# Side-chain replacements in an antibody against a Lachnospiraceae multidrug transporter

The site on this Lachnospiraceae multidrug transporter posed a problem of mixed charge. Acidic side chains clustered along a loop and the following helix, while lysine and arginine flanked a tryptophan nearby. An antibody Fv had to accommodate both surfaces.

Target sequence, possibly a single domain: MDIRKQDWKLFREKVPEWQELYMEKLLKQYIALLSDESSYASKRFWKLDEKIKKDKRTPGVQLQLDKSEMEIDTAHLIMDGAITLDDLSDFSKEFQDTVNSLIERFN

Starting Fv: VH: EVQLVESGGGLVQPGGSLRLSCAASGFTISNTRIHWVRQAPGKGLEWVAKIYPGGGSTYYADSVKGRFTISADTSKNTAYLQMNSLRAEDTAVYYCSRRDDGIHVGGFAYWGQGTLVTVSS VL: DIQMTQSPSSLSASVGDRVTITCRASQDIDDLLAWYQQKPGKAPKLLIYSADTLQSGVPSRFSGSRSGTDFTLTISSLQPEDFATYYCQQLFDGPPWTFGQGTKVEIK

Predicted complex (target, then binder):
Amino acid sequence: MDIRKQDWKLFREKVPEWQELYMEKLLKQYIALLSDESSYASKRFWKLDEKIKKDKRTPGVQLQLDKSEMEIDTAHLIMDGAITLDDLSDFSKEFQDTVNSLIERFN
Amino acid sequence: EVQLVESGGGLVQPGGSLRLSCAASGFTISNTRIHWVRQAPGKGLEWVAKIYPGGGSTYYADSVKGRFTISADTSKNTAYLQMNSLRAEDTAVYYCSRRDDGIHVGGFAYWGQGTLVTVSS
Amino acid sequence: DIQMTQSPSSLSASVGDRVTITCRASQDIDDLLAWYQQKPGKAPKLLIYSADTLQSGVPSRFSGSRSGTDFTLTISSLQPEDFATYYCQQLFDGPPWTFGQGTKVEIK
């Protein structure tokens, strides 16, 4: 199994785990938003609706996995704050370097 | 409701050009990948091209590289397949398709009804 | 490119029969295989993804299985609406995301 094929298998294993942890963080943000009684209930309700709609469109919540784009998707996950570069420690050095270069190019 | 509608097919002479459209509704194409898949009369399915507008990437089958260009206009929620230097073997029904994005490695769950391209003298 | 070889290329069957179609990958593709049904003049319809998981709305008489690089689509009791051409497709490594050549299921 070549190095990129190994990274592809690892990517398919990691993304569901990353998304689960990220969505746990999102749930905490929703609870804090709903618990802020300095804001009217109607404002909290509609702010939550807007936030969920936005979050659903991010790769930390929904992501179609494709070997040809796994480095791009990983860069987006990092830029969105769903994961960090440290989360890539088990991936090949080549994968990590490619993701890092993509983050620099997208900035 | 997710819908894809192809248009722009027709009869064209070898060496000619044709532009196909794939109008999407029920989702935003900037957030997904759009594929073209073709089927020659009486033959099987052949993947042709993919675009990911949000990532700025395009991909092509070897049989069409250099002749076909896939593009998208996100303001019209429409993908396009520009076909140049057409050959008889490009004669096919052309489908646009989208994978199921609720599944990490989902199949091609959404298809248009196809548009026929005939390349003949 | 990953080649997907289906067998048989066609078969004849009666309503109520158990029908089995196979698809072999030229290399390991894990379980990343889909099955499609196509009727004349219609777009393909996704039946199964991930080798054995039914797409929403697909009848339970359809099932998929995997043994290494060999994949099987089974129709447990063929119905009149099941006469069609069936395609497998690998979703492991593209471009291209390669289809099998198809299996036509005809009325006996």

Every structure and binding effect described here was a computational prediction, not a measurement. Numbering is sequential along each chain. Antibody residues carry HC (heavy chain) or LC (light chain), and unprefixed residues belong to the target. Each mutant was built from and compared with the reference, the best design up to that point.

## Arginine in place of HC Gly54

Arginine at this CDR-H2 position was predicted to boost binding. Glycine had made no lasting contact, whereas arginine lay against His76 and formed a salt bridge with Asp80. HC Tyr52 also gained contact with His76, so better coverage of this helix may have helped. The mutant became the reference.

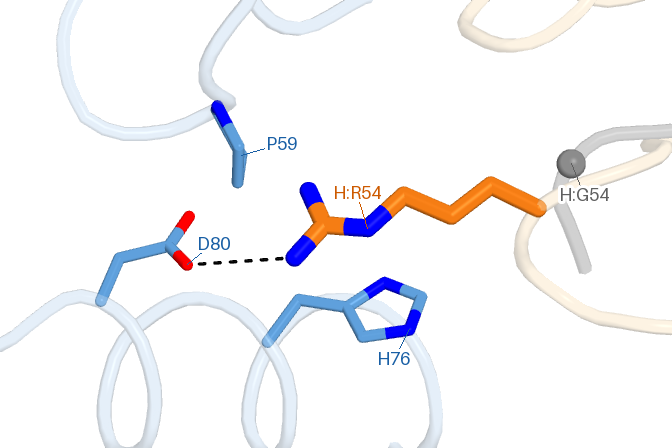
Arginine (orange) in place of HC Gly54 (gray), with target Pro59, His76 and Asp80 (blue). Here and below, any dashes link polar atoms that lie close in one sampled model; only those that persist from model to model count as bonds in the text.

## Lysine in place of HC Arg33

This CDR-H1 mutant was expected to be a stronger binder and was carried forward. Arginine had formed salt bridges with Glu69 and Asp73. Lysine kept the latter, rested against Glu69 and hydrogen-bonded to the Gln64 backbone, suggesting that its compact charged group fitted better between loop and helix.

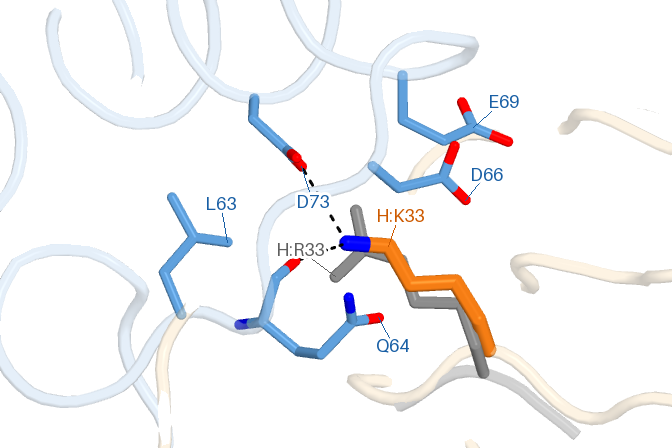
Lysine in place of HC Arg33, with Gln64, Glu69 and Asp73.

## Alanine in place of HC Arg54

Alanine left predicted binding about the same, although it gave up the Asp80 salt bridge and only grazed His76. That bridge therefore seemed dispensable, at least with HC Lys33 present, and the earlier gain may have come partly from replacing flexible glycine. The reference kept arginine.

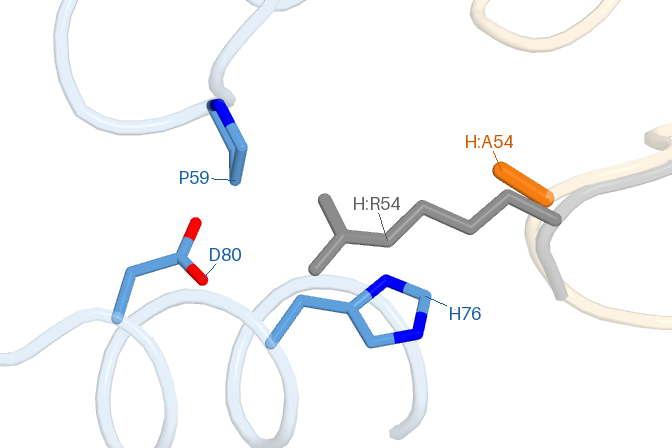
Alanine in place of HC Arg54, with Pro59, His76 and Asp80.

## Glutamate in place of HC Asp101 and lysine in place of HC Gly102

Together, these CDR-H3 replacements had little effect on predicted binding and were not kept. Before and after, the first position skimmed Gln62, Leu63 and Gln64, and the second skimmed Gln62. Neither longer side chain found a firm partner.

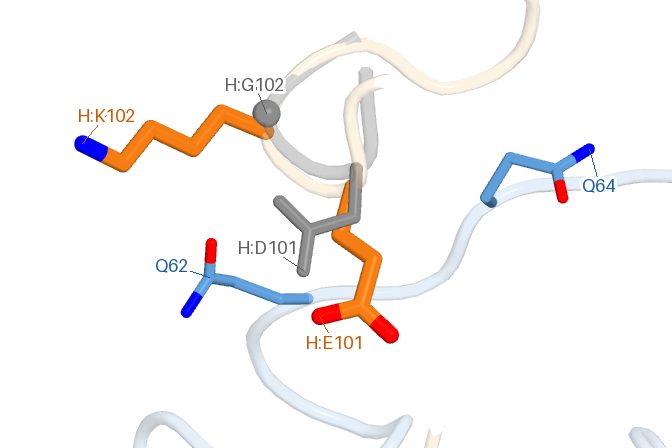
Glutamate and lysine in place of HC Asp101 and HC Gly102, with Gln62 and Gln64.

## Tyrosine in place of LC Phe92

The tyrosine mutant was expected to bind much like the reference, which stood. Either ring at this CDR-L3 position lay against Lys5 and Trp8, and the backbone hydrogen bond to Trp8 persisted. The added hydroxyl made no new contact.

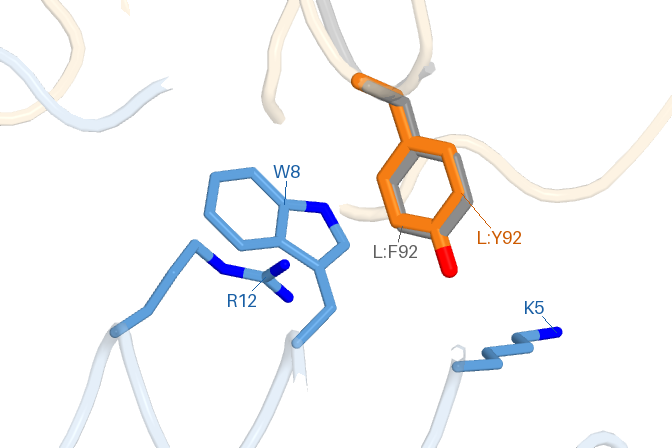
Tyrosine in place of LC Phe92, with Lys5, Trp8 and Arg12.

## Tryptophan in place of HC Tyr52

This CDR-H2 replacement was predicted to diminish binding sharply. Like tyrosine, tryptophan covered Glu69, Ile72 and His76, but it lacked the hydrogen bond to Asp73. HC Lys33 also traded its Asp73 salt bridge for one with Asp66. The larger ring probably disturbed this polar network.

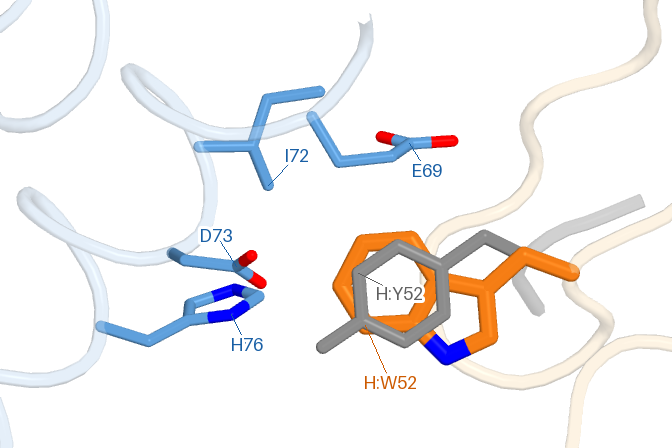
Tryptophan in place of HC Tyr52, with Glu69, Ile72, Asp73 and His76.

## Valine in place of LC Asp93

A much weaker binder was expected with valine in CDR-L3. Aspartate had nestled against Lys67 and paired with its charge, whereas nonpolar valine hardly reached it. Losing that salt bridge was the likeliest cause, though the bond from HC Tyr52 to Asp73 also disappeared.

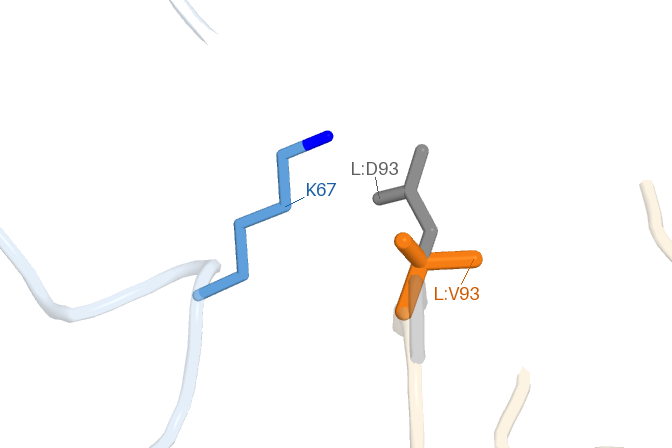
Valine in place of LC Asp93, with Lys67.

## Arginine in place of HC Tyr52

Arginine here was predicted to diminish binding greatly. It formed salt bridges with Glu69 and Asp73 and a hydrogen bond to His76, but lost tyrosine's packing against Ile72 and His76. Meanwhile, the bridges from HC Lys33 to Asp73 and HC Arg54 to Asp80 broke. The added positive charge may have competed with its neighbours.

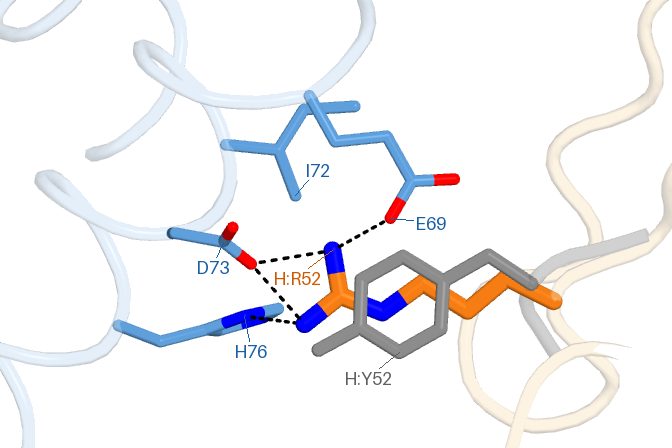
Arginine in place of HC Tyr52, with Glu69, Ile72, Asp73 and His76.

## Asparagine in place of HC Arg99

With asparagine in CDR-H3, the Fv was expected to be a weaker binder. Both residues rested against Gln64, and the contacts did not explain the decline. Removing a positive charge near an acidic surface may have contributed.

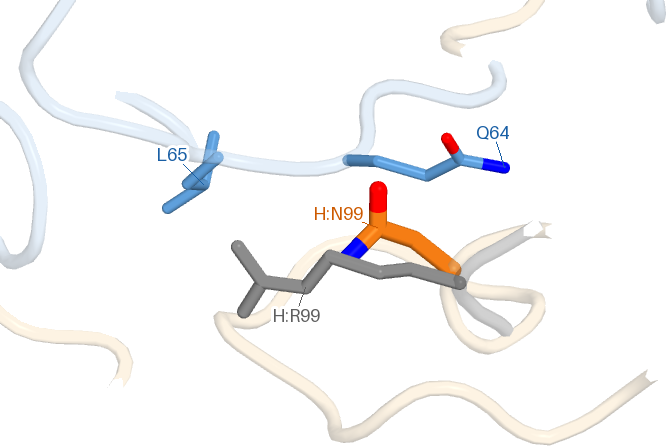
Asparagine in place of HC Arg99, with Gln64 and Leu65.

## Methionine in place of HC Tyr52

Methionine was predicted to diminish binding severely. It only brushed Glu69, Asp73 and His76, where tyrosine had sat snugly on the helix. The flexible side chain apparently substituted for neither the ring nor its hydroxyl.

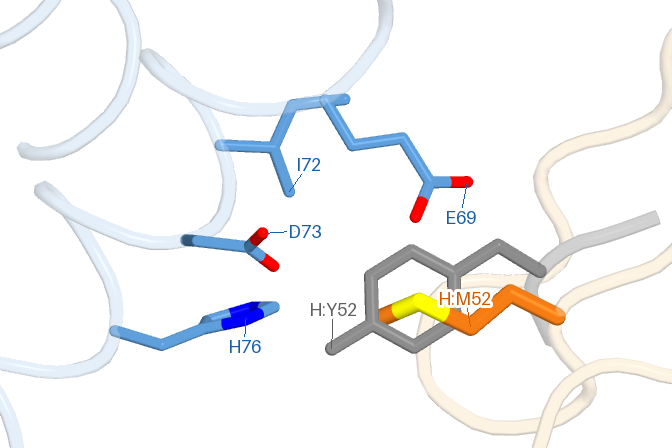
Methionine in place of HC Tyr52, with Glu69, Ile72, Asp73 and His76.

## Arginine in place of HC Ser57

This CDR-H2 mutant was expected to be a weaker binder. Serine had hydrogen-bonded to Glu69. Arginine settled against Ile72 without forming a salt bridge, and HC Tyr52 lost its packing against His76. A small polar group seemed better suited here.

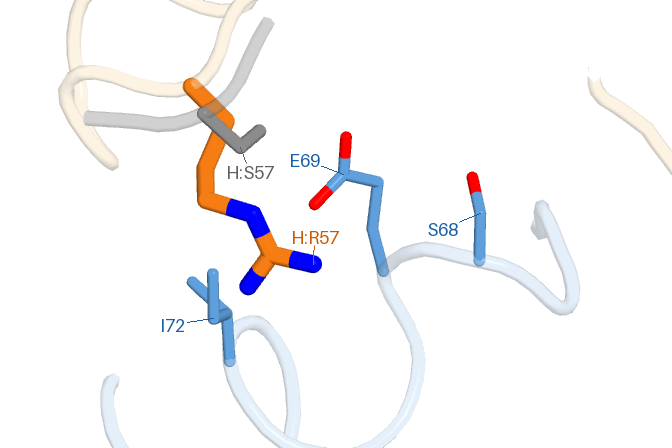
Arginine in place of HC Ser57, with Ser68, Glu69 and Ile72.

## Histidine in place of HC Tyr52

The prediction for histidine was a far weaker binder. It touched and hydrogen-bonded to Glu69 but lost tyrosine's contacts with Ile72, Asp73 and His76, while HC Ser57 lost its bond to Glu69. The smaller ring probably could not span the helix face.

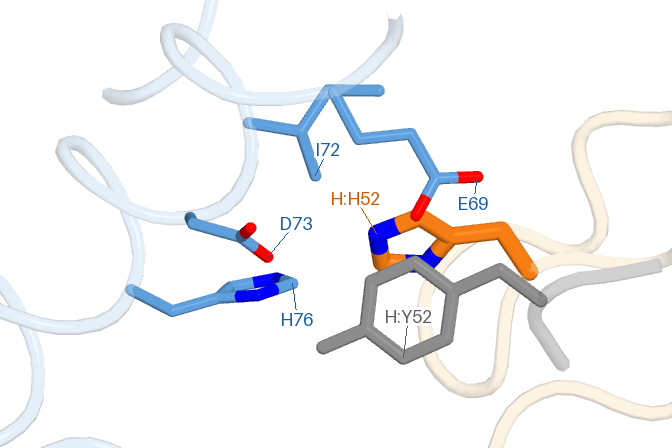
Histidine in place of HC Tyr52, with Glu69, Ile72, Asp73 and His76.

## Serine in place of HC Thr32 and lysine in place of HC His104

The pair was predicted to boost binding, and this mutant became the reference. In CDR-H1, serine grazed Gln64, where threonine had made no stable contact. In CDR-H3, lysine merely skimmed Leu65, giving up histidine's packing against Pro16 and Leu65 and its hydrogen bonds to Gln19 and the Leu65 backbone.

Elsewhere, HC Asn31 gained packing against Arg57, and HC Lys33 gained packing and a backbone hydrogen bond with Gln64. A closer CDR-H1 fit may have outweighed the losses, but neither replacement could be credited alone.

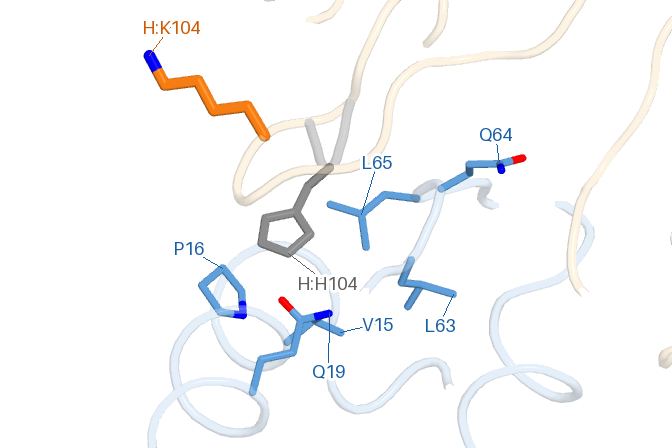
Lysine in place of HC His104, with Pro16, Gln19 and Leu65.

## Histidine in place of LC Trp97

Histidine at this CDR-L3 position was predicted to diminish binding. In the reference, tryptophan leaned on Ser68, whereas histidine made only glancing contact with Asp66. The smaller ring likely filled the space beside the target loop less well.

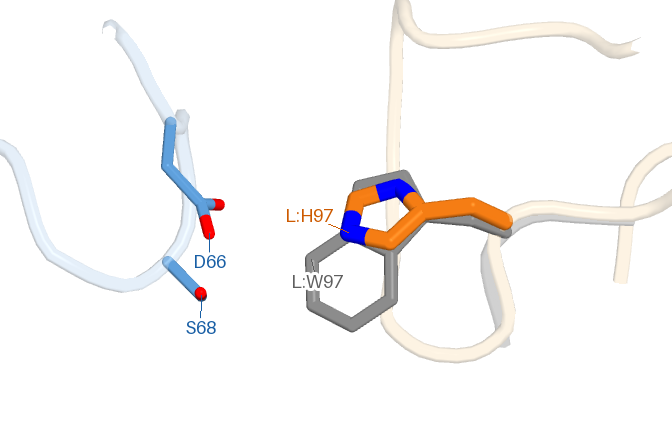
Histidine in place of LC Trp97, with Asp66 and Ser68.

## Tyrosine in place of LC Leu32

A far weaker binder was expected from this CDR-L1 replacement. Leucine had contacted both Trp8 and Arg12, while tyrosine engaged only Arg12, adding a hydrogen bond. Across the interface, HC Asn31 lost its hold on Arg57, suggesting that the extra bulk shifted how the Fv sat.

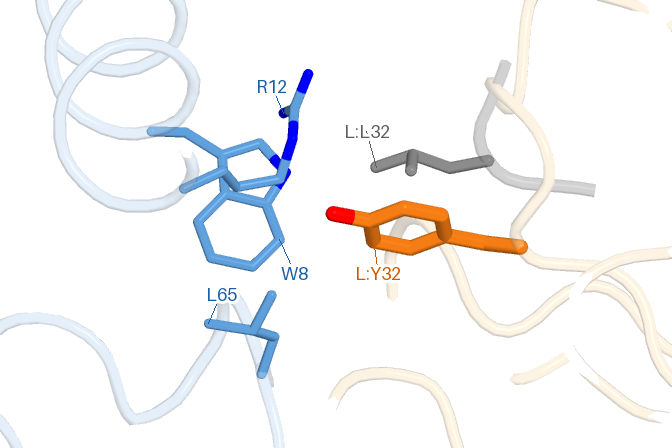
Tyrosine in place of LC Leu32, with Trp8, Arg12 and Leu65.

## Serine in place of LC Gly94

Serine in CDR-L3 was predicted to diminish binding. Glycine had grazed Ser68, and serine added only faint contacts with Arg4 and Lys67. Packing was lost between LC Phe92 and Trp8 and between LC Asp93 and Lys67, so glycine may have allowed a loop shape that positioned both neighbours.

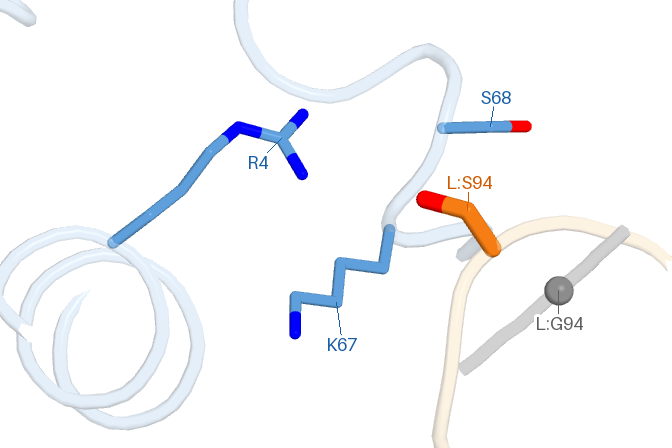
Serine in place of LC Gly94, with Arg4, Lys67 and Ser68.

## Leucine in place of HC Asp100

Predicted binding was essentially unchanged by this CDR-H3 replacement, which was not kept. Aspartate had scarcely reached Gln64, and leucine stayed similarly loose beside Leu63 and Gln64. A new backbone hydrogen bond between HC Gly102 and Leu63 brought no evident benefit.

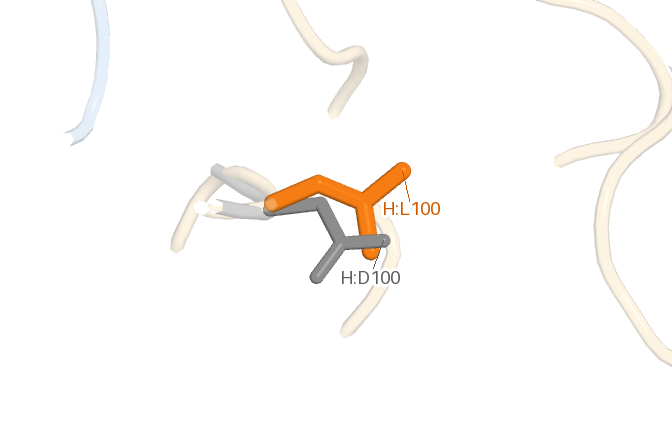
Leucine in place of HC Asp100, with no target residue near enough to draw.

## Leucine in place of HC Ser32

This CDR-H1 mutant was expected to be neither stronger nor weaker, and serine stayed. Leucine lay against Gln62 and Gln64, where serine had only brushed the latter. HC Tyr52 lost a hydrogen bond to His76, which may have offset the added contact.

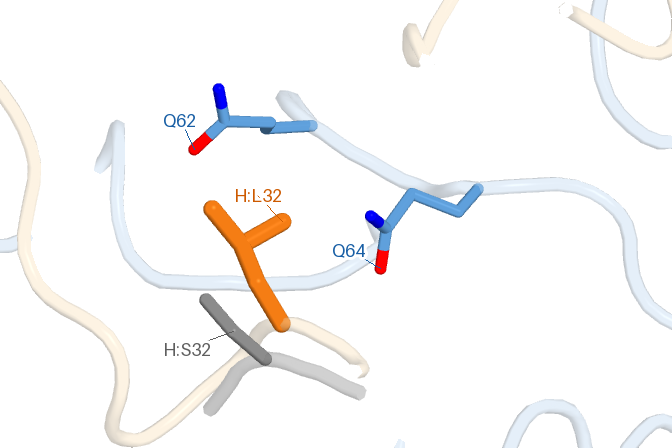
Leucine in place of HC Ser32, with Gln62 and Gln64.

## The replacements carried forward

The best design had serine in place of HC Thr32, lysine in place of HC Arg33, arginine in place of HC Gly54 and lysine in place of HC His104. It was expected to be a far stronger binder than the starting Fv.

Final Fv: VH: EVQLVESGGGLVQPGGSLRLSCAASGFTISNSKIHWVRQAPGKGLEWVAKIYPRGGSTYYADSVKGRFTISADTSKNTAYLQMNSLRAEDTAVYYCSRRDDGIKVGGFAYWGQGTLVTVSS VL: DIQMTQSPSSLSASVGDRVTITCRASQDIDDLLAWYQQKPGKAPKLLIYSADTLQSGVPSRFSGSRSGTDFTLTISSLQPEDFATYYCQQLFDGPPWTFGQGTKVEIK

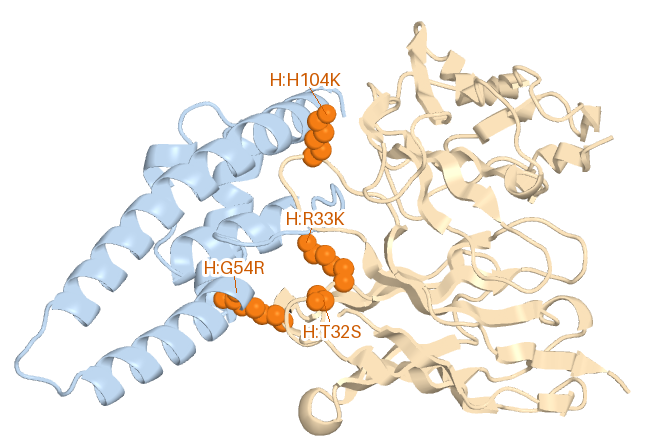
The final complex, with the target pale blue, the Fv pale orange and the replaced side chains as orange spheres.

## What the predictions favored

On the acidic surface, the predictions favored HC Tyr52, whose ring covered Glu69, Ile72 and His76 while it hydrogen-bonded to Asp73. Around it, HC Lys33 paired with Asp73, small polar HC Ser57 bonded to Glu69, and HC Lys50, never varied, bridged Asp66 and Glu69. Arginine and alanine served similarly at HC position 54, and arginine was preferred to asparagine at HC position 99.

In the light chain, they favored acidic LC Asp93 opposite Lys67, compact hydrophobic LC Leu32 against Trp8 and Arg12, flexible LC Gly94 and bulky LC Trp97. Either phenylalanine or tyrosine suited LC position 92.

The predictions argued most strongly against replacing HC Tyr52, making LC Asp93 nonpolar or putting a large ring in place of LC Leu32. Charge matching alone was a poor guide: arginine at HC position 52 or 57 was predicted to diminish binding despite the nearby acids.